Substitutions in a nanobody against a DUF4176 protein

The target, a DUF4176 domain-containing protein from Eubacteriales: MNRLLPVGSVVMLDLDIKEKVMIIGRLMKMTEEDGTIWDYCGCIIPQGLQNPEQIRLFNHKDIRRLLFVGYQDEEELGYSLALSEEKEKNK

The starting nanobody: DVQLQESGGGLVQAGGSLRLSCAASGSISRFIIMGWWRQAPGKEREFVARITNMGRTKLADSVKGRFTISIDSAENTLALQMNRLKPEDTAVYYCFAKSMGSYWGQGTQVTVSS

A model of the two together, with the target as the first chain:
């Protein structure tokens, strides 16, 4: 397992579709009943979260290109470690 | 308000097929997730299948290989193709959609006779 990218990171999920997706949440469960926990919730930019149709749910393995790494400080690094532990515990 | 309407249910013999459709008021592109749940008499509502706005599908183990979930953008509908139906598939099938909130259809009856 690898550390999850910080909120604010910008990625591409498909190099042919030139959508840029900014990560806005991590370890997301969108419906309790299907049991899926997504590594990331992001929104396409520059539009941002105008409507739910701009939202993308994806996992780290779906990232094809990393364009920008979001803000990192000691607090983010600590939180990222906590998320990594939570993800490993739920495997 | 979001309105979901299922159609395509009915009575079918075991081994047969049915195709369920779910129509939504407005564009279905506004939903992050759409799917199907079912409830048999005396049982809890159970997950059947869902599809995300990126085309990522998940099906319950009990229906894998027999059911296919899809979105028909031209018809603005969510579909569930049900093949090789079994009596245990008998249930009311509910369309489900999620955006900011969660929305359910009124359900359509599927009855599989042996």
């Amino acid at each position: 397992m690898n550390r999850l990218l910080p909120v604010g990171s910008v990625v591409m999920l498909d190099l042919d579709i030139k959508e840029k997706v900014m990560i806005i949440g991590r370890l997301m469960k969108m419906t309790e009943e299907d049991g899926t926990i997504w590594d990331y919730c992001g929104c396409i930019i520059p539009q941002g979260l105008q409507n739910p149709e701009q939202i993308r749910l994806f996992n780290h393995k779906d990232i094809r290109r990393l364009l920008f790494v979001g803000y990192q400080d000691e607090e983010e690094l600590g939180y990222s470690l906590a998320l990594s532990e939570e993800k490993e515990k739920n495997k | 308000d979001v309105q979901l309407q299922e159609s395509g249910g009915g009575l079918v013999q075991a081994g047969g097929s049915l195709r369920l459709s779910c129509a939504a008021s407005g564009s279905i592109s506004r939903f992050i997730i759409m799917g199907w749940w079912r409830q048999a008499p005396g049982k809890e509502r159970e997950f059947v299948a869902r599809i995300t706005n990126m085309g990522r599908t998940k099906l319950a183990d009990s229906v894998k290989g027999r059911f296919t979930i899809s979105i028909d953008s031209a018809e603005n509908t969510l579909a569930l193709q049900m093949n090789r139906l079994k009596p245990e598939d008998t249930a009311v099938y509910y369309c489900f959609a999620k955006s900011m909130g969660s929305y359910w259809g009124q359900g359509t009856q599927v009855t599989v006779s042996s």

The site on the target comprises helix residues P52, E53 and D62, strand residues I55, R56 and L57, and loop residues L13, M30, T31, E33, D34, T36, W38 and L49. Numbering is sequential along each chain, rather than following an antibody scheme. All structures and binding effects here are model predictions, not laboratory measurements.

Every substitution is in the nanobody. Each mutant is made from, and compared with, the baseline, which is the best design so far and changes only where stated.

Problem. What does R56H do in CDR2?

Solution. Computed binding holds about level. Histidine keeps arginine's contact with target W38 but loses the salt bridge to target D62, suggesting that this charge pair is dispensable.

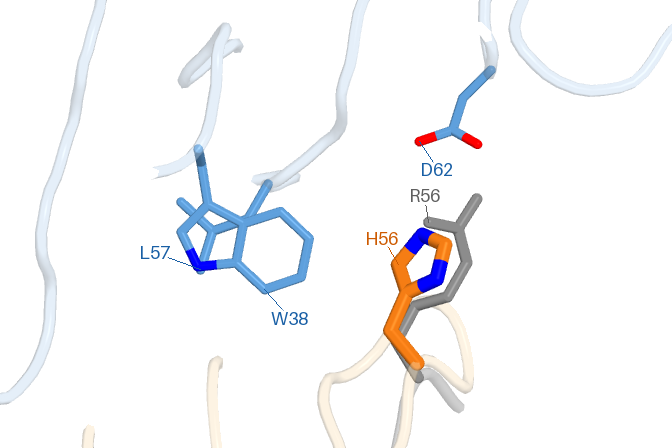
R56H near target W38, L57 and D62, with the old side chain gray, the new one orange and target residues blue. Each close-up shows one of several predicted models, with close polar atoms joined by dashes; the text follows the consensus of the predictions, so the two can differ.

Problem. What follows from pairing I32V in CDR1 with R56K?

Solution. There is little change in computed binding. The shorter valine still meets target I55 and L57 but no longer reaches P52. Lysine, positive like arginine, preserves both the target W38 contact and the D62 salt bridge.

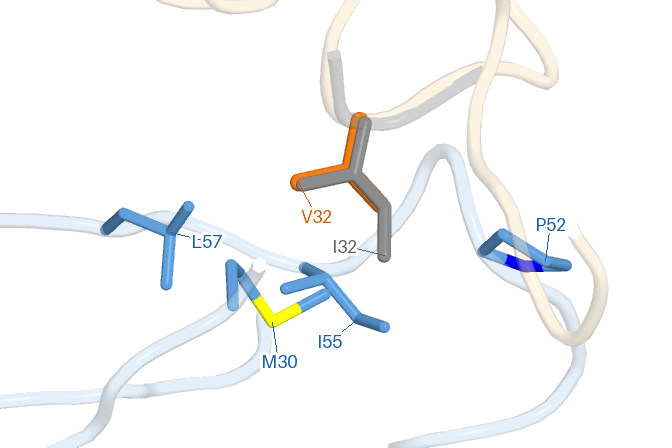
I32V with target M30, P52, I55 and L57.

Problem. How does K58H, in CDR2, fare?

Solution. Computed binding goes down. K58 rests against target D34 and hydrogen-bonds to its backbone. The mutant cannot be placed reliably, but the shorter, mostly neutral histidine plausibly suits this acidic loop less well.

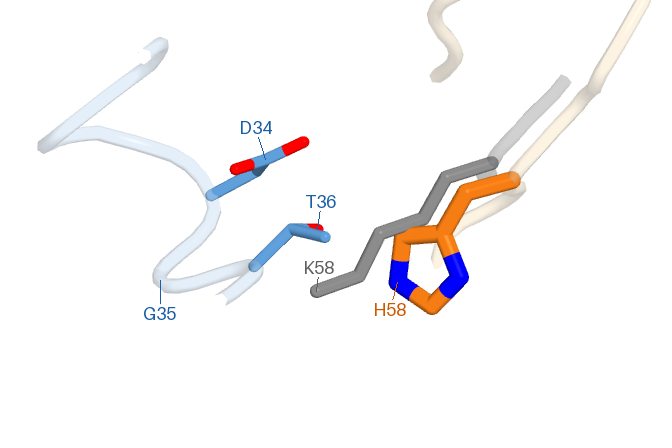
K58H beside target D34, G35 and T36.

Problem. What happens with M54L in CDR2 and S99A in CDR3 together?

Solution. Computed binding goes up, and this mutant becomes the baseline. Leucine stays against target R56 while giving up methionine's contact with L13. Alanine, like serine, touches target P52, whose nonpolar ring may prefer a neighbor without a hydroxyl. Neither substitution can be credited alone.

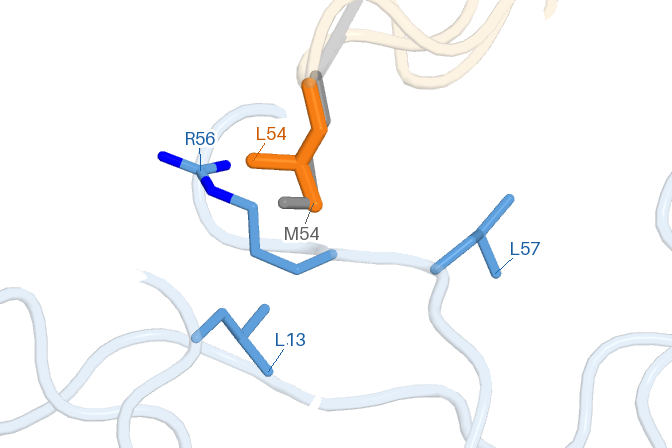
M54L with target L13, R56 and L57.

Problem. What is the effect of N53Q in CDR2?

Solution. Computed binding goes down sharply. N53 hydrogen-bonds to the backbone of target I55, and the mutant has no dependable docked structure. Glutamine offers the same amide one carbon farther out, probably overshooting a partner held in place by its strand.

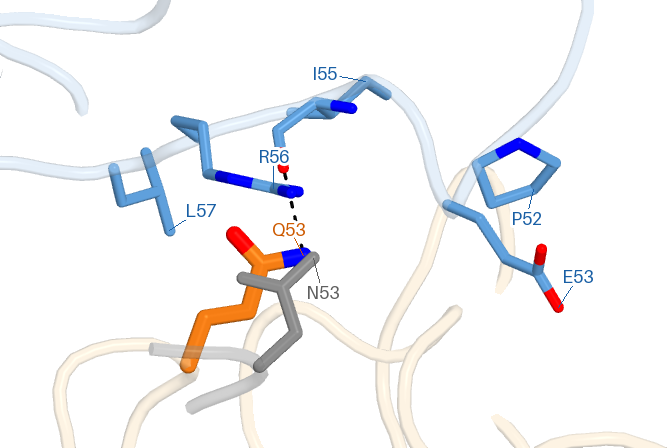
N53Q near target P52, E53, I55, R56 and L57.

Problem. How does R56G compare with the baseline?

Solution. It brings a large drop in computed binding. Glycine has no side chain to meet target W38 or D62, and the complex becomes uncertain. Since histidine is tolerated without the salt bridge, the cause may instead be glycine's flexibility loosening CDR2.

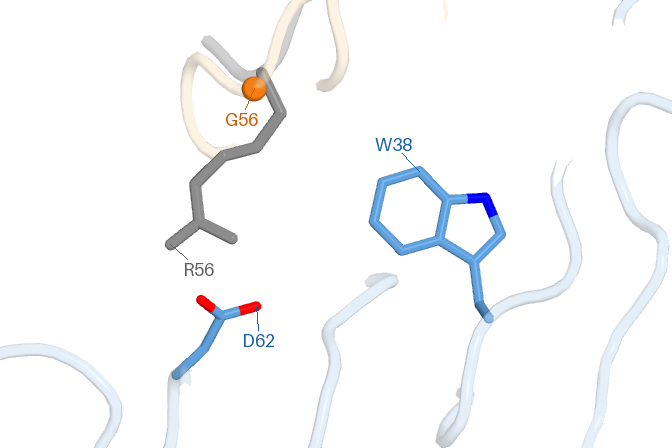
R56G with target W38 and D62.

Problem. What does A99V do in CDR3?

Solution. Computed binding goes far down. Alanine's methyl group sits against target P52, while the valine mutant finds no convincing placement. A position that accepts serine and alanine may lack room for a branched side chain.

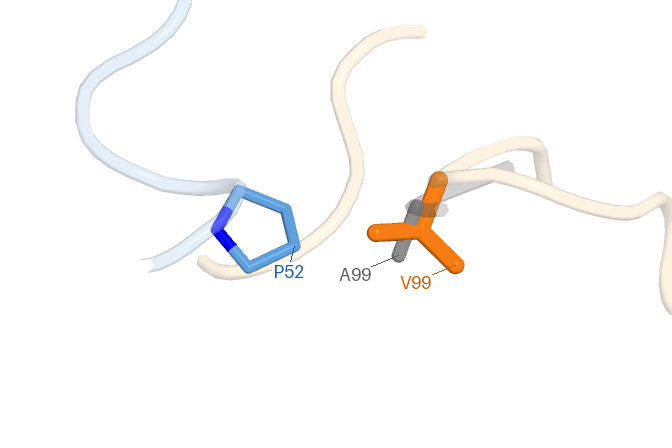
A99V next to target P52.

Problem. What comes of combining I33M in CDR1 with K98E in CDR3?

Solution. Down goes computed binding, by a wide margin. In the baseline, I33 lies against target M30 and L57, and K98 also meets M30; the mutant's contacts are uncertain. Methionine reshapes a hydrophobic contact and glutamate adds negative charge near an acidic loop, so either could be responsible.

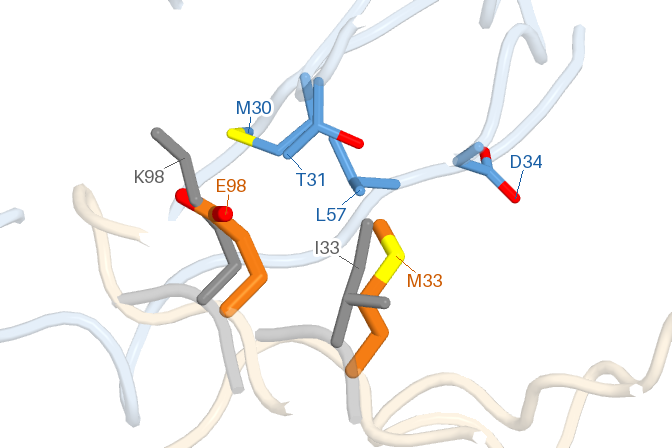
I33M and K98E with target M30, T31, D34 and L57.

Problem. How does T52V, in CDR2, turn out?

Solution. Computed binding goes down steeply, and the model cannot settle on a complex. T52 touches target W38, which the similarly shaped valine should also manage, so the contacts do not explain the loss. Threonine's hydroxyl may help organize the loop.

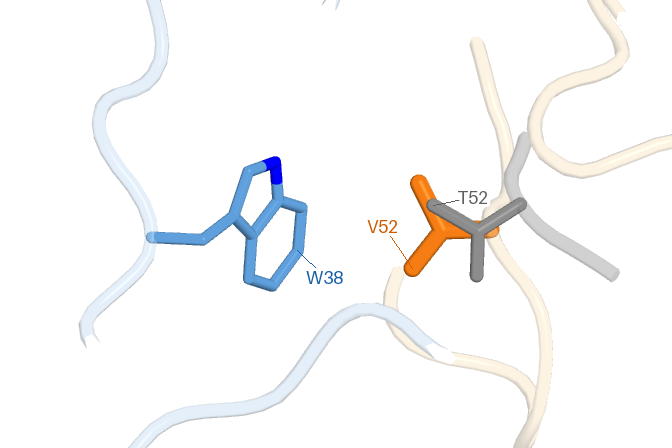
T52V against target W38.

Problem. What does R30N do in CDR1?

Solution. Computed binding stays much the same. Both arginine and asparagine only graze target P52 and E53, so there is apparently little to lose at this edge.

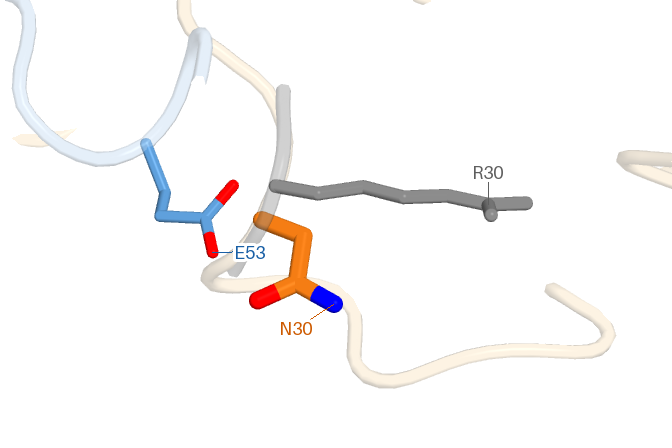
R30N near target E53.

Problem. What is the result of K58D?

Solution. The mutant goes far down in computed binding and has no trustworthy placement. Aspartate puts a negative charge where lysine meets target D34. Repulsion would explain why it costs more than histidine does.

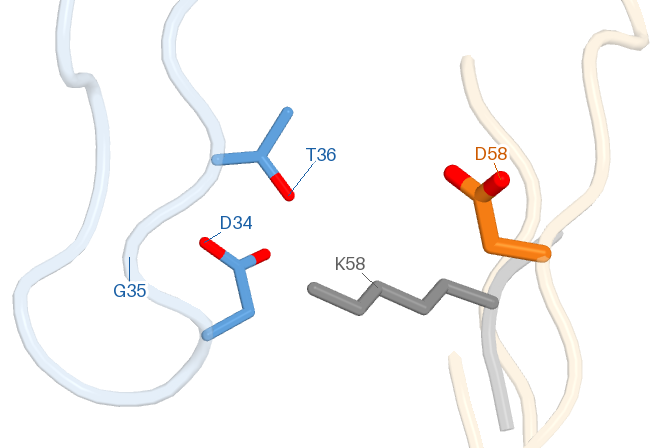
K58D beside target D34, G35 and T36.

Problem. What does R56H do in the baseline that carries L54 and A99?

Solution. Computed binding is essentially unchanged. Histidine touches target W38 and F58 and replaces the D62 salt bridge with a hydrogen bond. A neutral polar contact seems to serve as well as the charged one.

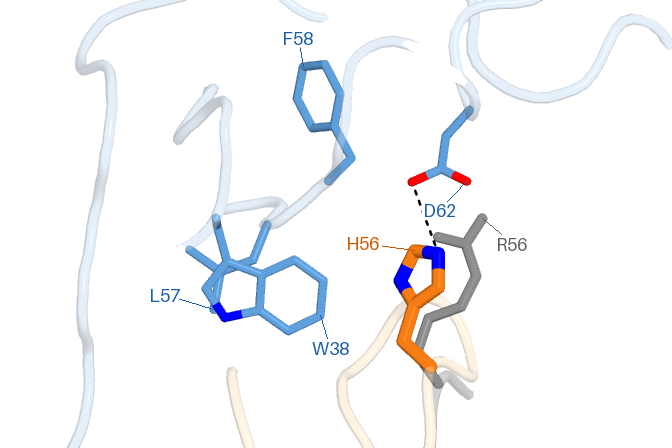
R56H with target W38, L57, F58 and D62.

Problem. How does R50L, in CDR2, fare?

Solution. Computed binding goes down heavily. R50 forms a salt bridge with target D34, hydrogen-bonds to T36 and lies against W38. Leucine can supply neither polar interaction, which probably explains why no reliable complex emerges.

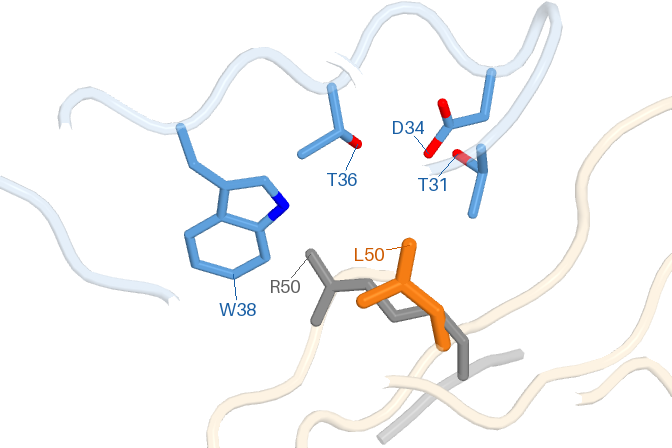
R50L near target T31, D34, T36 and W38.

Problem. What happens with M100F in CDR3?

Solution. Computed binding goes up, and F100 joins the baseline. Methionine meets only target P52, whereas phenylalanine also reaches L49 and N51. Its broad ring likely covers this largely nonpolar patch more fully.

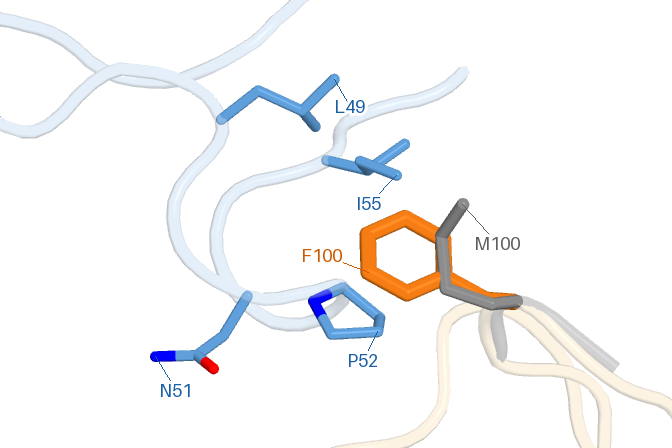
M100F with target L49, N51, P52 and I55.

Problem. What is the effect of K98Y in CDR3?

Solution. Computed binding goes up greatly, making this mutant the baseline. Tyrosine keeps lysine's contact with target M30, hydrogen-bonds to that residue's backbone and also touches T31. Combining a flat surface with a hydrogen bond probably suits this loop.

The surroundings shift too. Nanobody F96 moves from target T31 to E33, nanobody S102 hydrogen-bonds to E33, and F100 reaches target I55. Meanwhile, nanobody F47 loses its contact with target D34, and K58 loses its hydrogen bond there.

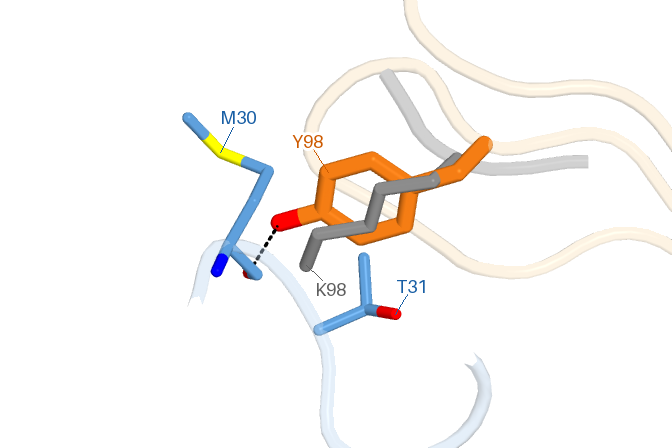
K98Y with target M30 and T31.

Problem. What does R50L do with F100 and Y98 in place?

Solution. Computed binding again goes far down. Leucine touches target D34 but loses the salt bridge, the T36 hydrogen bond and the W38 contact. Nanobody K58 picks up a hydrogen bond to target T36, evidently too little to compensate.

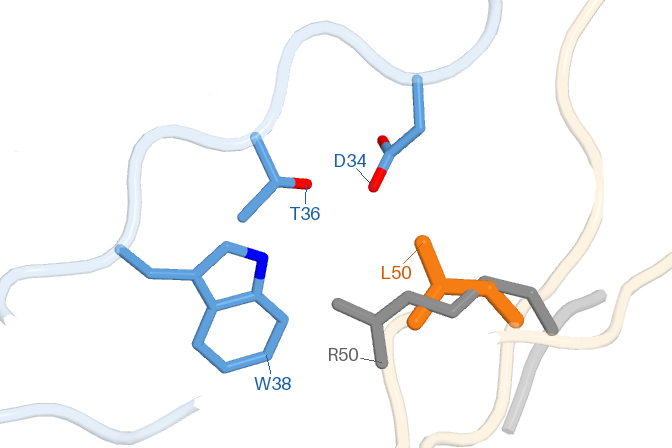
R50L with target D34, T36 and W38.

Problem. How does R56S turn out?

Solution. Computed binding hardly moves. Serine gives up the salt bridge with target D62 and merely brushes W38. That so small a residue is tolerated supports the idea that glycine's cost comes from backbone flexibility.

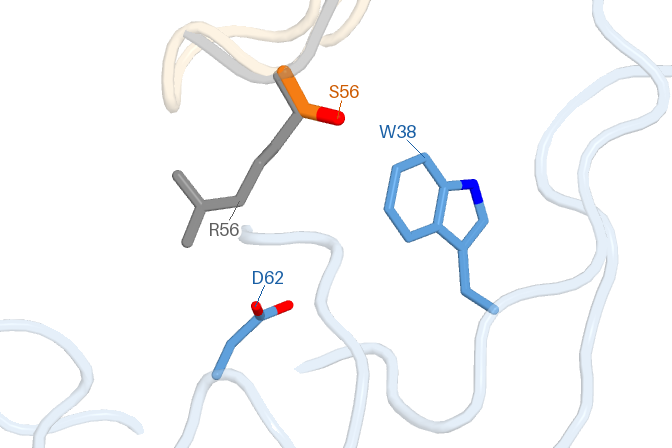
R56S near target W38 and D62.

Problem. What follows from R50H?

Solution. Computed binding goes down by a large amount. Histidine hydrogen-bonds to target D34 and touches T36, but loses the salt bridge, the T36 hydrogen bond and the W38 contact. Elsewhere, nanobody N53 and L54 gain contacts with target R56 and L13 respectively, while I33 leaves target M30. Taken with leucine, this suggests that the position needs arginine's charge and reach.

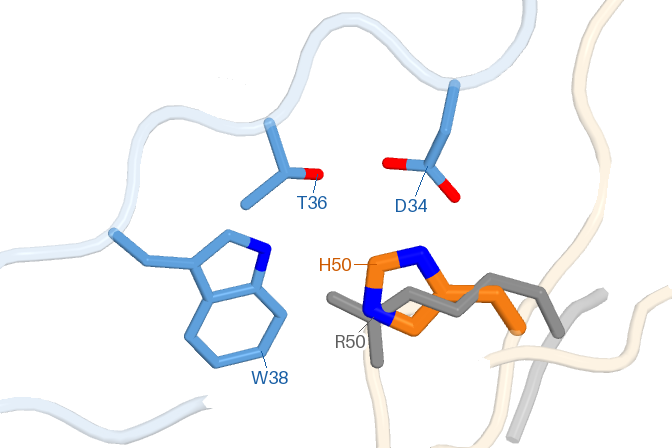
R50H with target D34, T36 and W38.

Problem. What does Y98E do?

Solution. Computed binding goes down. Glutamate touches and hydrogen-bonds to target T31, and nanobody W104 gains a contact with target E33. However, the interactions with target M30 disappear, and the new negative charge sits close to E33. Both probably contribute to the decline.

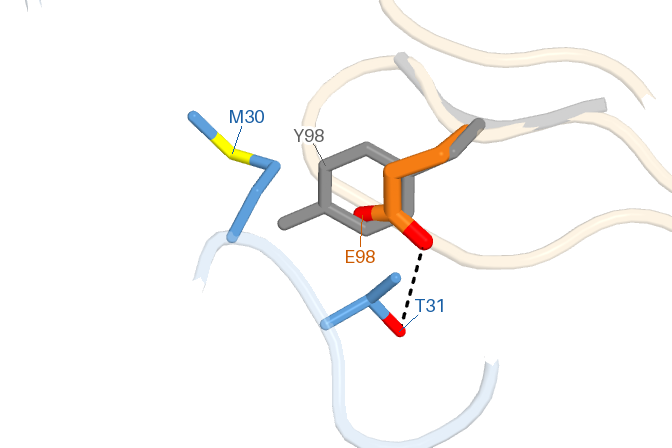
Y98E with target M30 and T31.

The best design overall carries M54L, K98Y, S99A and M100F. Its computed binding is far above that of the starting nanobody, and its predicted interface is moderately confident.

Its sequence is: DVQLQESGGGLVQAGGSLRLSCAASGSISRFIIMGWWRQAPGKEREFVARITNLGRTKLADSVKGRFTISIDSAENTLALQMNRLKPEDTAVYYCFAYAFGSYWGQGTQVTVSS

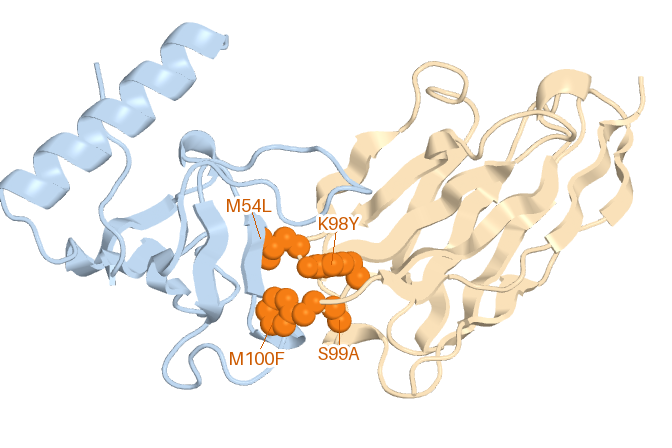
The final complex, with the target pale blue, the nanobody pale orange and the side chains that differ from the start as orange spheres.

For this target, the predictions favor a CDR2 that keeps its polar anchors: R50 for target D34, T36 and W38, T52 beside W38, and N53 at the backbone of target I55. In CDR3, they favor tyrosine at 98 against target M30 and T31, a small residue at 99 beside P52, and phenylalanine at 100 over L49, P52 and I55. Nanobody I32 and I33 supply hydrophobic contact around target M30 and L57, and L54 is favored as part of a pair with A99. Position 56 accepts varied polar side chains, and position 30 tolerates asparagine.

The predictions argue against replacing R50 with leucine or histidine, lengthening N53, putting valine at 52 or 99, or putting glycine at 56. They also favor keeping lysine at 58, although it was varied only before Y98 altered its contacts, and avoiding acidic residues at 58 and 98, near the target's E33 and D34.